The target is a 4Fe-4S dicluster domain-containing protein from a Dehalococcoidia bacterium.

Target sequence: MAKILIVNASECTGCGACELACSMRNVGEFNPSRSRIQIVSLESDFFRLPVVCSQCYKPPCAAICPTGAITRDEATGIVEVSKEKCDGCRMCEEACPFGNIFFSEQEQKAVKCELCGGDPQCVLFCATKALEFREPEAKTAGKRRALAEKLKEVYQLQAV

Starting binder sequence: GPVEYMIERFFEKVKELKKKGDEEEAFELYRRVHRILMRDYGISPHNPDLMLFQKFFIYMRMN

All structures and binding changes described here were computed by a prediction model, not measured.

## Candidate 1: H34N and K55M

With H34N in the binder's second helix and K55M in its third, predicted affinity was higher. N34 kept the histidine's contact with target A127 but gave up C15. M55 lay against target L20 and F30 as the lysine had, and an uncharged side chain plausibly suited that greasy surface better. Binder R35 also reached target T128, and binder R39 added a hydrogen bond to the target's E11 backbone and a contact with T13. Neither edit could be credited alone, and both entered the baseline.

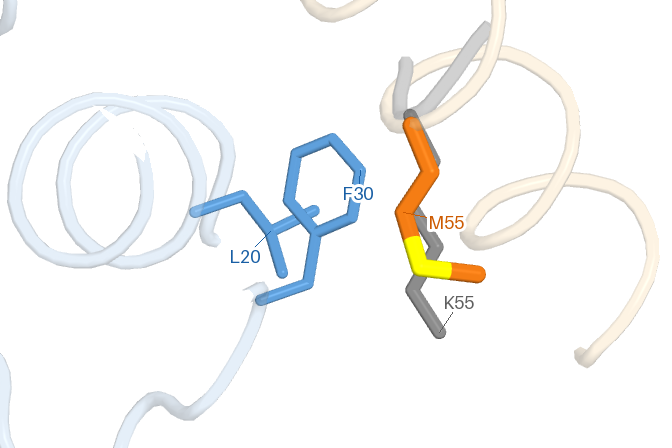
K55M beside target L20 and F30, with the old side chain in gray, the new one in orange and target residues in blue. The close-ups each come from a single predicted structure, whose polar contacts are dashed; the text counts only contacts that most of the models share.

## Candidate 2: M38Q and Y59K

Combining M38Q in helix 2 with Y59K in helix 3 gave a much lower predicted affinity. Q38 traded methionine's packing against target T13 and C15 for a hydrogen bond to T13. K59 still touched target F30, but put a charge where an aromatic ring had been. Binder R39 and Q54 also lost their hydrogen bonds to the target backbone. Either edit could have been responsible, and neither was kept.

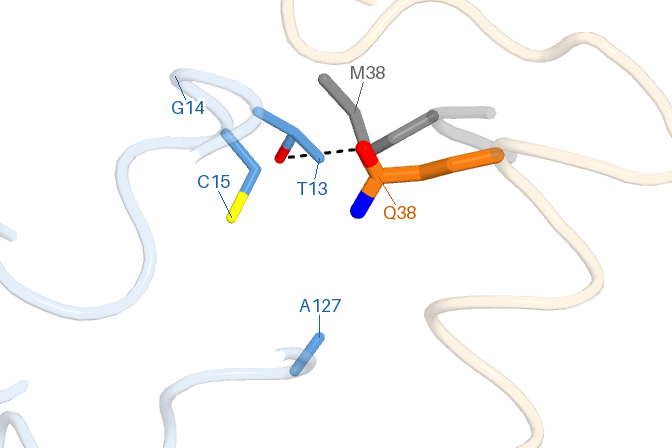
M38Q with target T13, G14, C15 and A127.

## Candidate 3: M51R

M51R, in helix 3, was predicted to bind far worse than the baseline. The methionine had only grazed target L20, whereas the arginine packed against it and hydrogen-bonded to the backbone of C15. Binder Q54, however, lost its own contacts with those same two partners. The arginine seemed to have displaced a well-placed neighbour, so its new contacts came at a price.

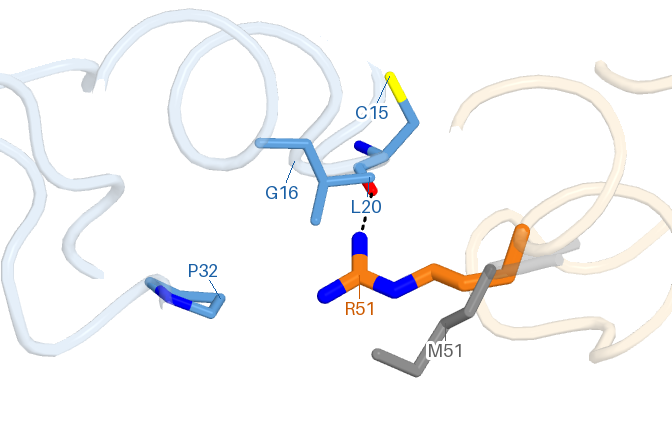
M51R with target C15, G16, L20 and P32.

## Candidate 4: R35H and R61L

The candidate carrying R35H in helix 2 and R61L in helix 3 underperformed in silico. R35 had hydrogen-bonded to the backbone of target A127 and rested against A127 and T128, while H35 made no lasting contact. Binder R31 and R39 lost their hydrogen bonds too, and R39 its salt bridge to target E11. L61 stayed on target F125, so the damage appeared to lie along helix 2, although the edits were not separated. Both were dropped.

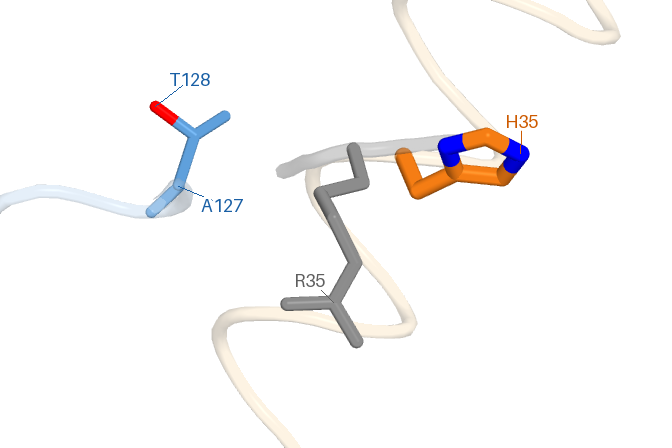
R35H near target A127 and T128.

## Candidate 5: Y59E

Y59E was expected to make a much weaker binder. The glutamate still reached target F30, but a carboxylate is a poor replacement for a ring against a hydrophobic side chain. Binder Q54 again lost its hold on target C15 and L20, suggesting that the disturbance spread along helix 3.

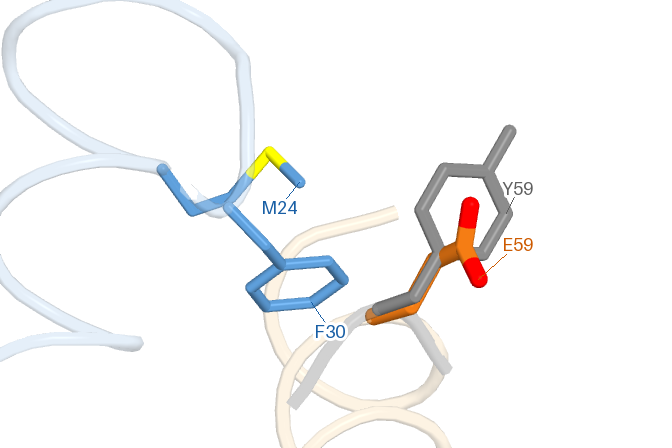
Y59E beside target M24 and F30.

## Candidate 6: R35N

R35N left predicted affinity essentially unchanged. Though much shorter than arginine, the asparagine preserved both the hydrogen bond to the backbone of target A127 and the packing against that residue, while letting go of T128. A positive charge was apparently unnecessary here. With no clear gain, the baseline retained R35.

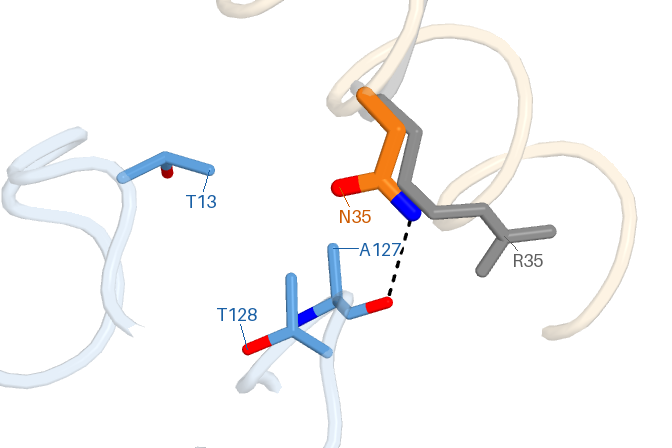
R35N with target T13, A127 and T128.

## Candidate 7: R39A and L50G

Together, R39A in helix 2 and L50G in helix 3 were expected to hurt badly. Alanine removed everything R39 had offered: the salt bridge to target E11, the hydrogen bond to its backbone and the contact with T13. L50 had only brushed target C15, but glycine erased that contact and can also loosen a helix. The lost polar anchor was the more visible explanation, though the pairing left this unproven.

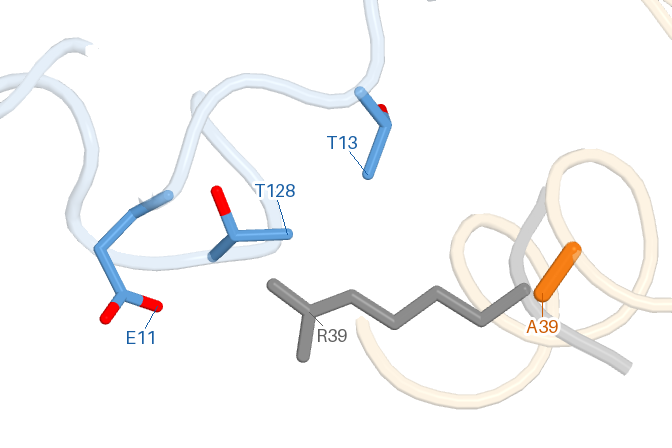
R39A near target E11, T13 and T128.

## Candidate 8: Y30L

Predicted affinity fell sharply with Y30L, in helix 2. The model could no longer place the binder on the target with confidence. Since the tyrosine had made only glancing contact with target A17 and F125, direct contacts did not explain so large an effect. Its ring may have supported the surrounding binder side chains.

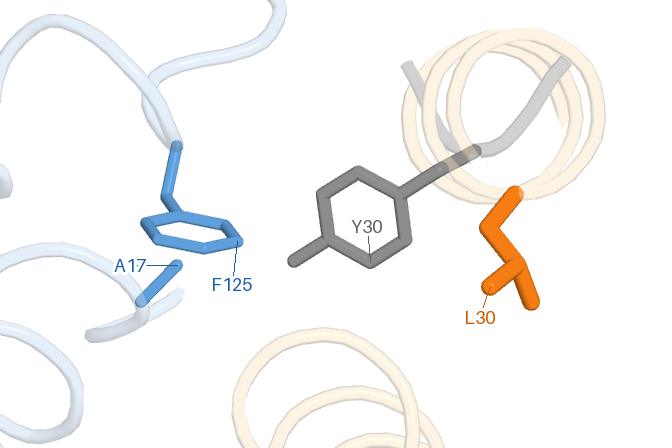
Y30L with target A17 and F125.

## Candidate 9: R35Q

R35Q underperformed by a wide margin in silico. Glutamine kept the hydrogen bond to the backbone of target A127 but, unlike arginine and asparagine, did not pack against that residue. Farther away, binder Q54 lost target C15 and L20. The hydrogen bond alone seemed insufficient, and an extra methylene relative to asparagine may have spoiled the fit.

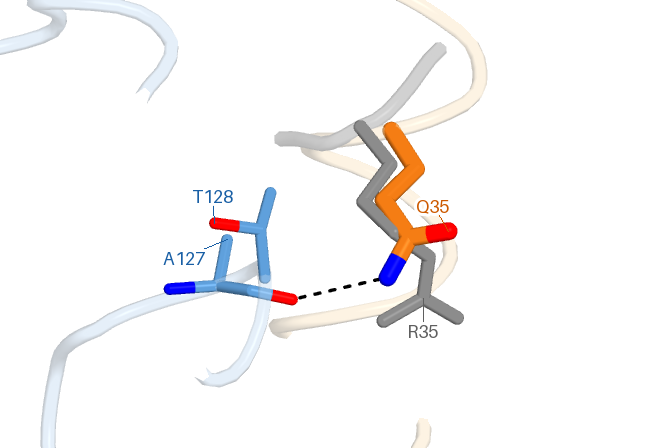
R35Q beside target A127 and T128.

## Candidate 10: R31A and M55L

R31A in helix 2, paired with M55L in helix 3, was predicted to bind much worse. No reliable bound arrangement emerged, so the new contacts could not be read. Alanine could not have reproduced R31's hydrogen bond to the backbone of target L124 or, probably, its reach to A127. Branched leucine might also have fitted target L20 and F30 less well than flexible methionine. The two effects could not be told apart.

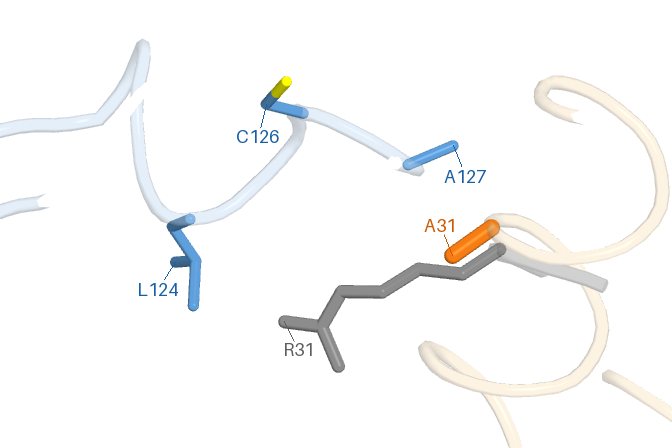
R31A near target L124, C126 and A127, with the variant laid onto the earlier design's pose.

## Candidate 11: P45R

P45R, in the loop between helices 2 and 3, was predicted to bind better. The proline had rested on target G14. Arginine instead lay against C15 and formed a salt bridge with E19, engaging an acidic group that the binder had left unpaired. Unlike the arginine at position 51, it cost no contacts elsewhere. This candidate became the baseline.

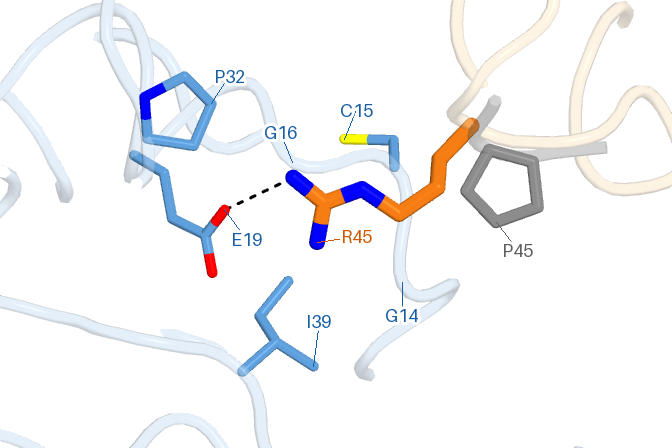
P45R with target G14, C15, G16, E19, P32 and I39.

## Candidate 12: F27Y and R45Y

Introducing F27Y in helix 2 and R45Y in the loop was expected to give a far weaker binder. Neither tyrosine held a consistent contact with the target. Position 27 lost its packing against target L124 and F125, perhaps because the added hydroxyl was unwelcome there, and position 45 lost both C15 and the E19 salt bridge. With two sites disrupted at once, the cost could not be apportioned.

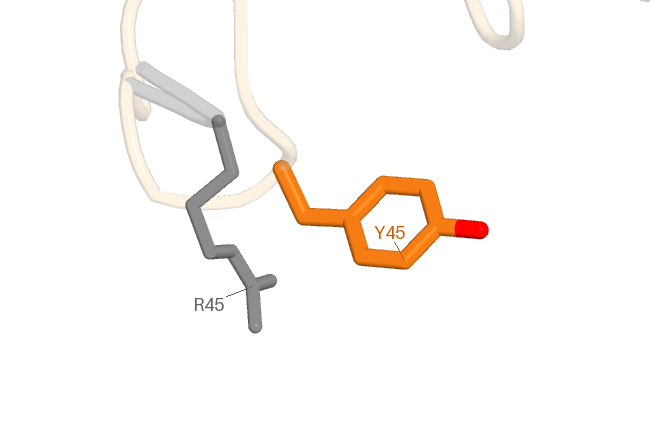
R45Y, with the old binder laid onto the new pose and no target residue close enough to be drawn.

## Candidate 13: R31K

R31K was predicted to bind about as well as the baseline. Lysine maintained the contact with target A127 but lacked the hydrogen bond to the L124 backbone. That bond therefore seemed dispensable, at least while a long, basic side chain remained. The baseline kept R31.

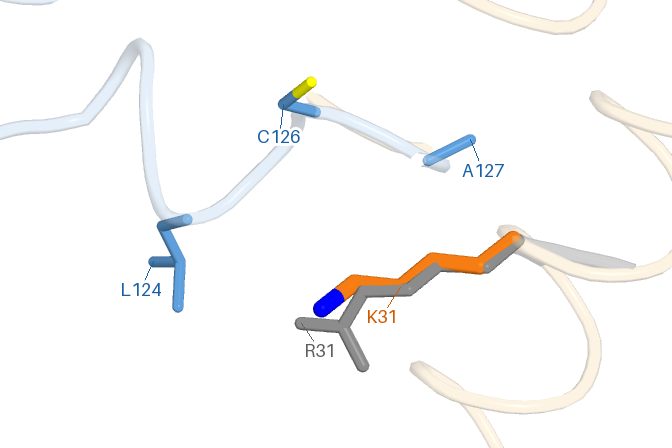
R31K with target L124, C126 and A127.

## Candidate 14: Y30I

With Y30I, predicted affinity was far lower. Isoleucine did not sustain even the tyrosine's light contact with target A17 and F125, and binder N34 reaching target C15 did not compensate. Two aliphatic replacements had now fared poorly, suggesting that the size or shape of tyrosine mattered in a way its few contacts did not reveal.

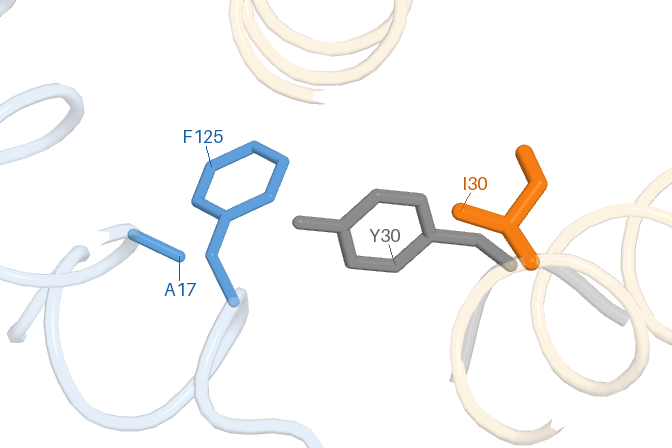
Y30I near target A17 and F125.

## Candidate 15: Y59L

Y59L made no appreciable difference to predicted affinity. Leucine packed against target F30 as tyrosine had, and the other contacts held. Set beside the glutamate and lysine candidates, this suggested that the position needed an uncharged, hydrophobic surface but not necessarily a ring. Y59 stayed in the baseline.

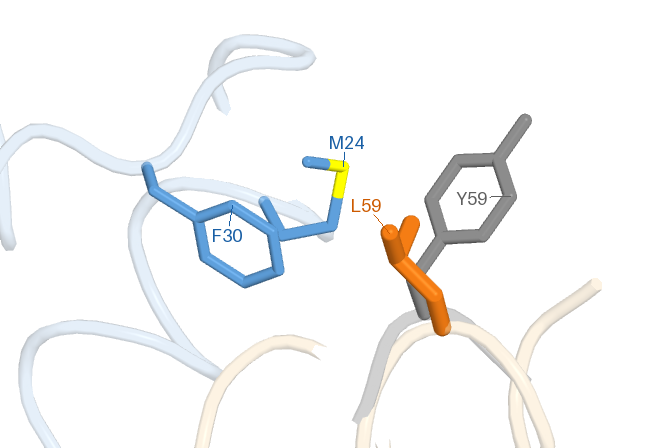
Y59L beside target M24 and F30.

## Candidate 16: R45H

R45H was expected to hurt binding. Histidine kept the contact with target C15 but, being shorter and mostly neutral, formed no salt bridge to E19. Because nothing else changed, the comparison pointed to that charge pair as arginine's main advantage in the loop.

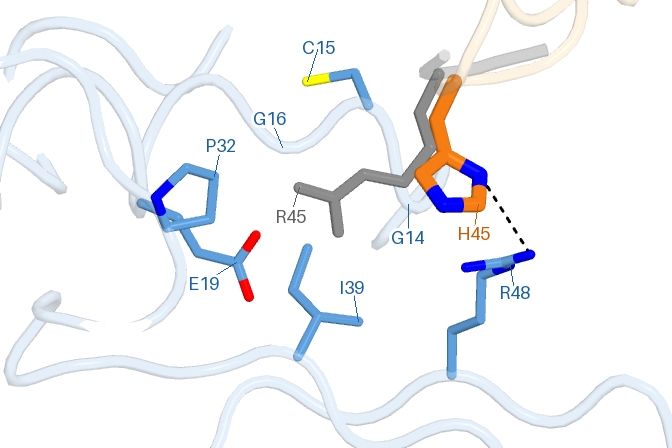
R45H with target G14, C15, G16, E19, P32, I39 and R48.

## Candidate 17: R61M

R61M outperformed the baseline in silico. Methionine packed against target F125 as arginine had, and the neighbouring binder residue M62 now joined it there. The likely benefit was a more complete, uncharged cover for the aromatic ring. Leucine had made the same contacts in candidate 4, where the accompanying R35H may have masked any benefit. The edit was kept.

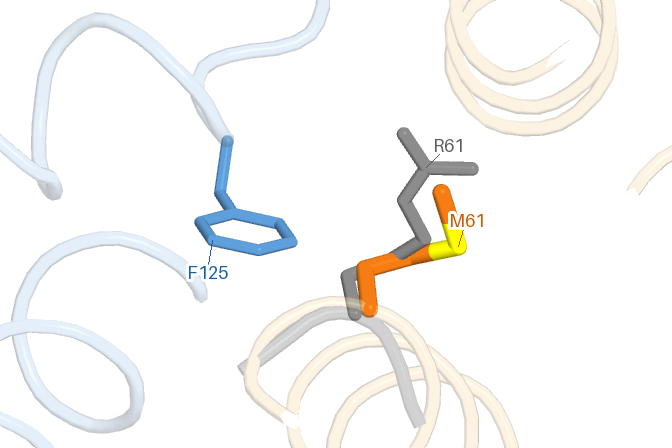
R61M against target F125.

## What the predictions favor

Candidate 17 was the best design overall. It carried H34N, P45R, K55M and R61M, had a confidently modelled interface, and was predicted to bind far better than the starting binder.

Final binder sequence: GPVEYMIERFFEKVKELKKKGDEEEAFELYRRVNRILMRDYGISRHNPDLMLFQMFFIYMMMN

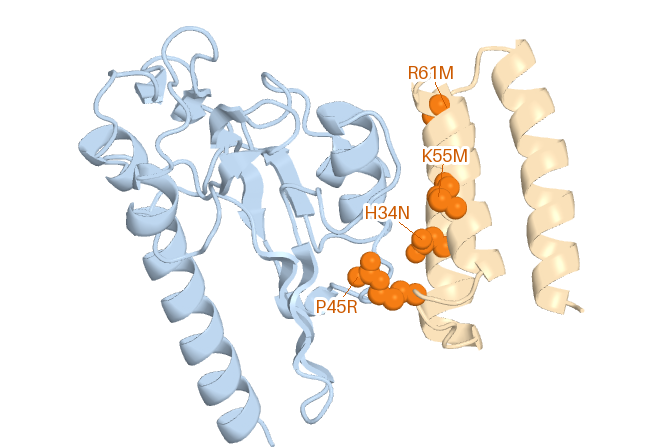
The final complex, with the target in pale blue, the binder in pale orange and the side chains that differ from the start as orange spheres.

The predictions favored hydrophobic cover for target L20, A21, M24, F30, L124 and F125, supplied by binder F27, M55, F57, I58, Y59, M61 and M62. Methionine suited position 61 and, as part of a paired edit, position 55. Position 59 accepted tyrosine or leucine.

They also favored arginines at binder positions 39 and 45, paired with target E11 and E19, with the clearer evidence at 45. Around target A127, where N34 also sat, position 31 accepted arginine or lysine, and position 35 accepted arginine or asparagine, both of which combined packing with a backbone hydrogen bond. Binder M38 covered target T13 and C15, while Q54 hydrogen-bonded to the C15 backbone, a bond missing from several candidates predicted to be much weaker.

The changes to avoid, on these predictions, were a charge at binder position 59, glutamine at 35, loss of the salt bridge at 45, an arginine at 51 that competed with Q54, and an aliphatic replacement for Y30, however little that tyrosine appeared to touch the target.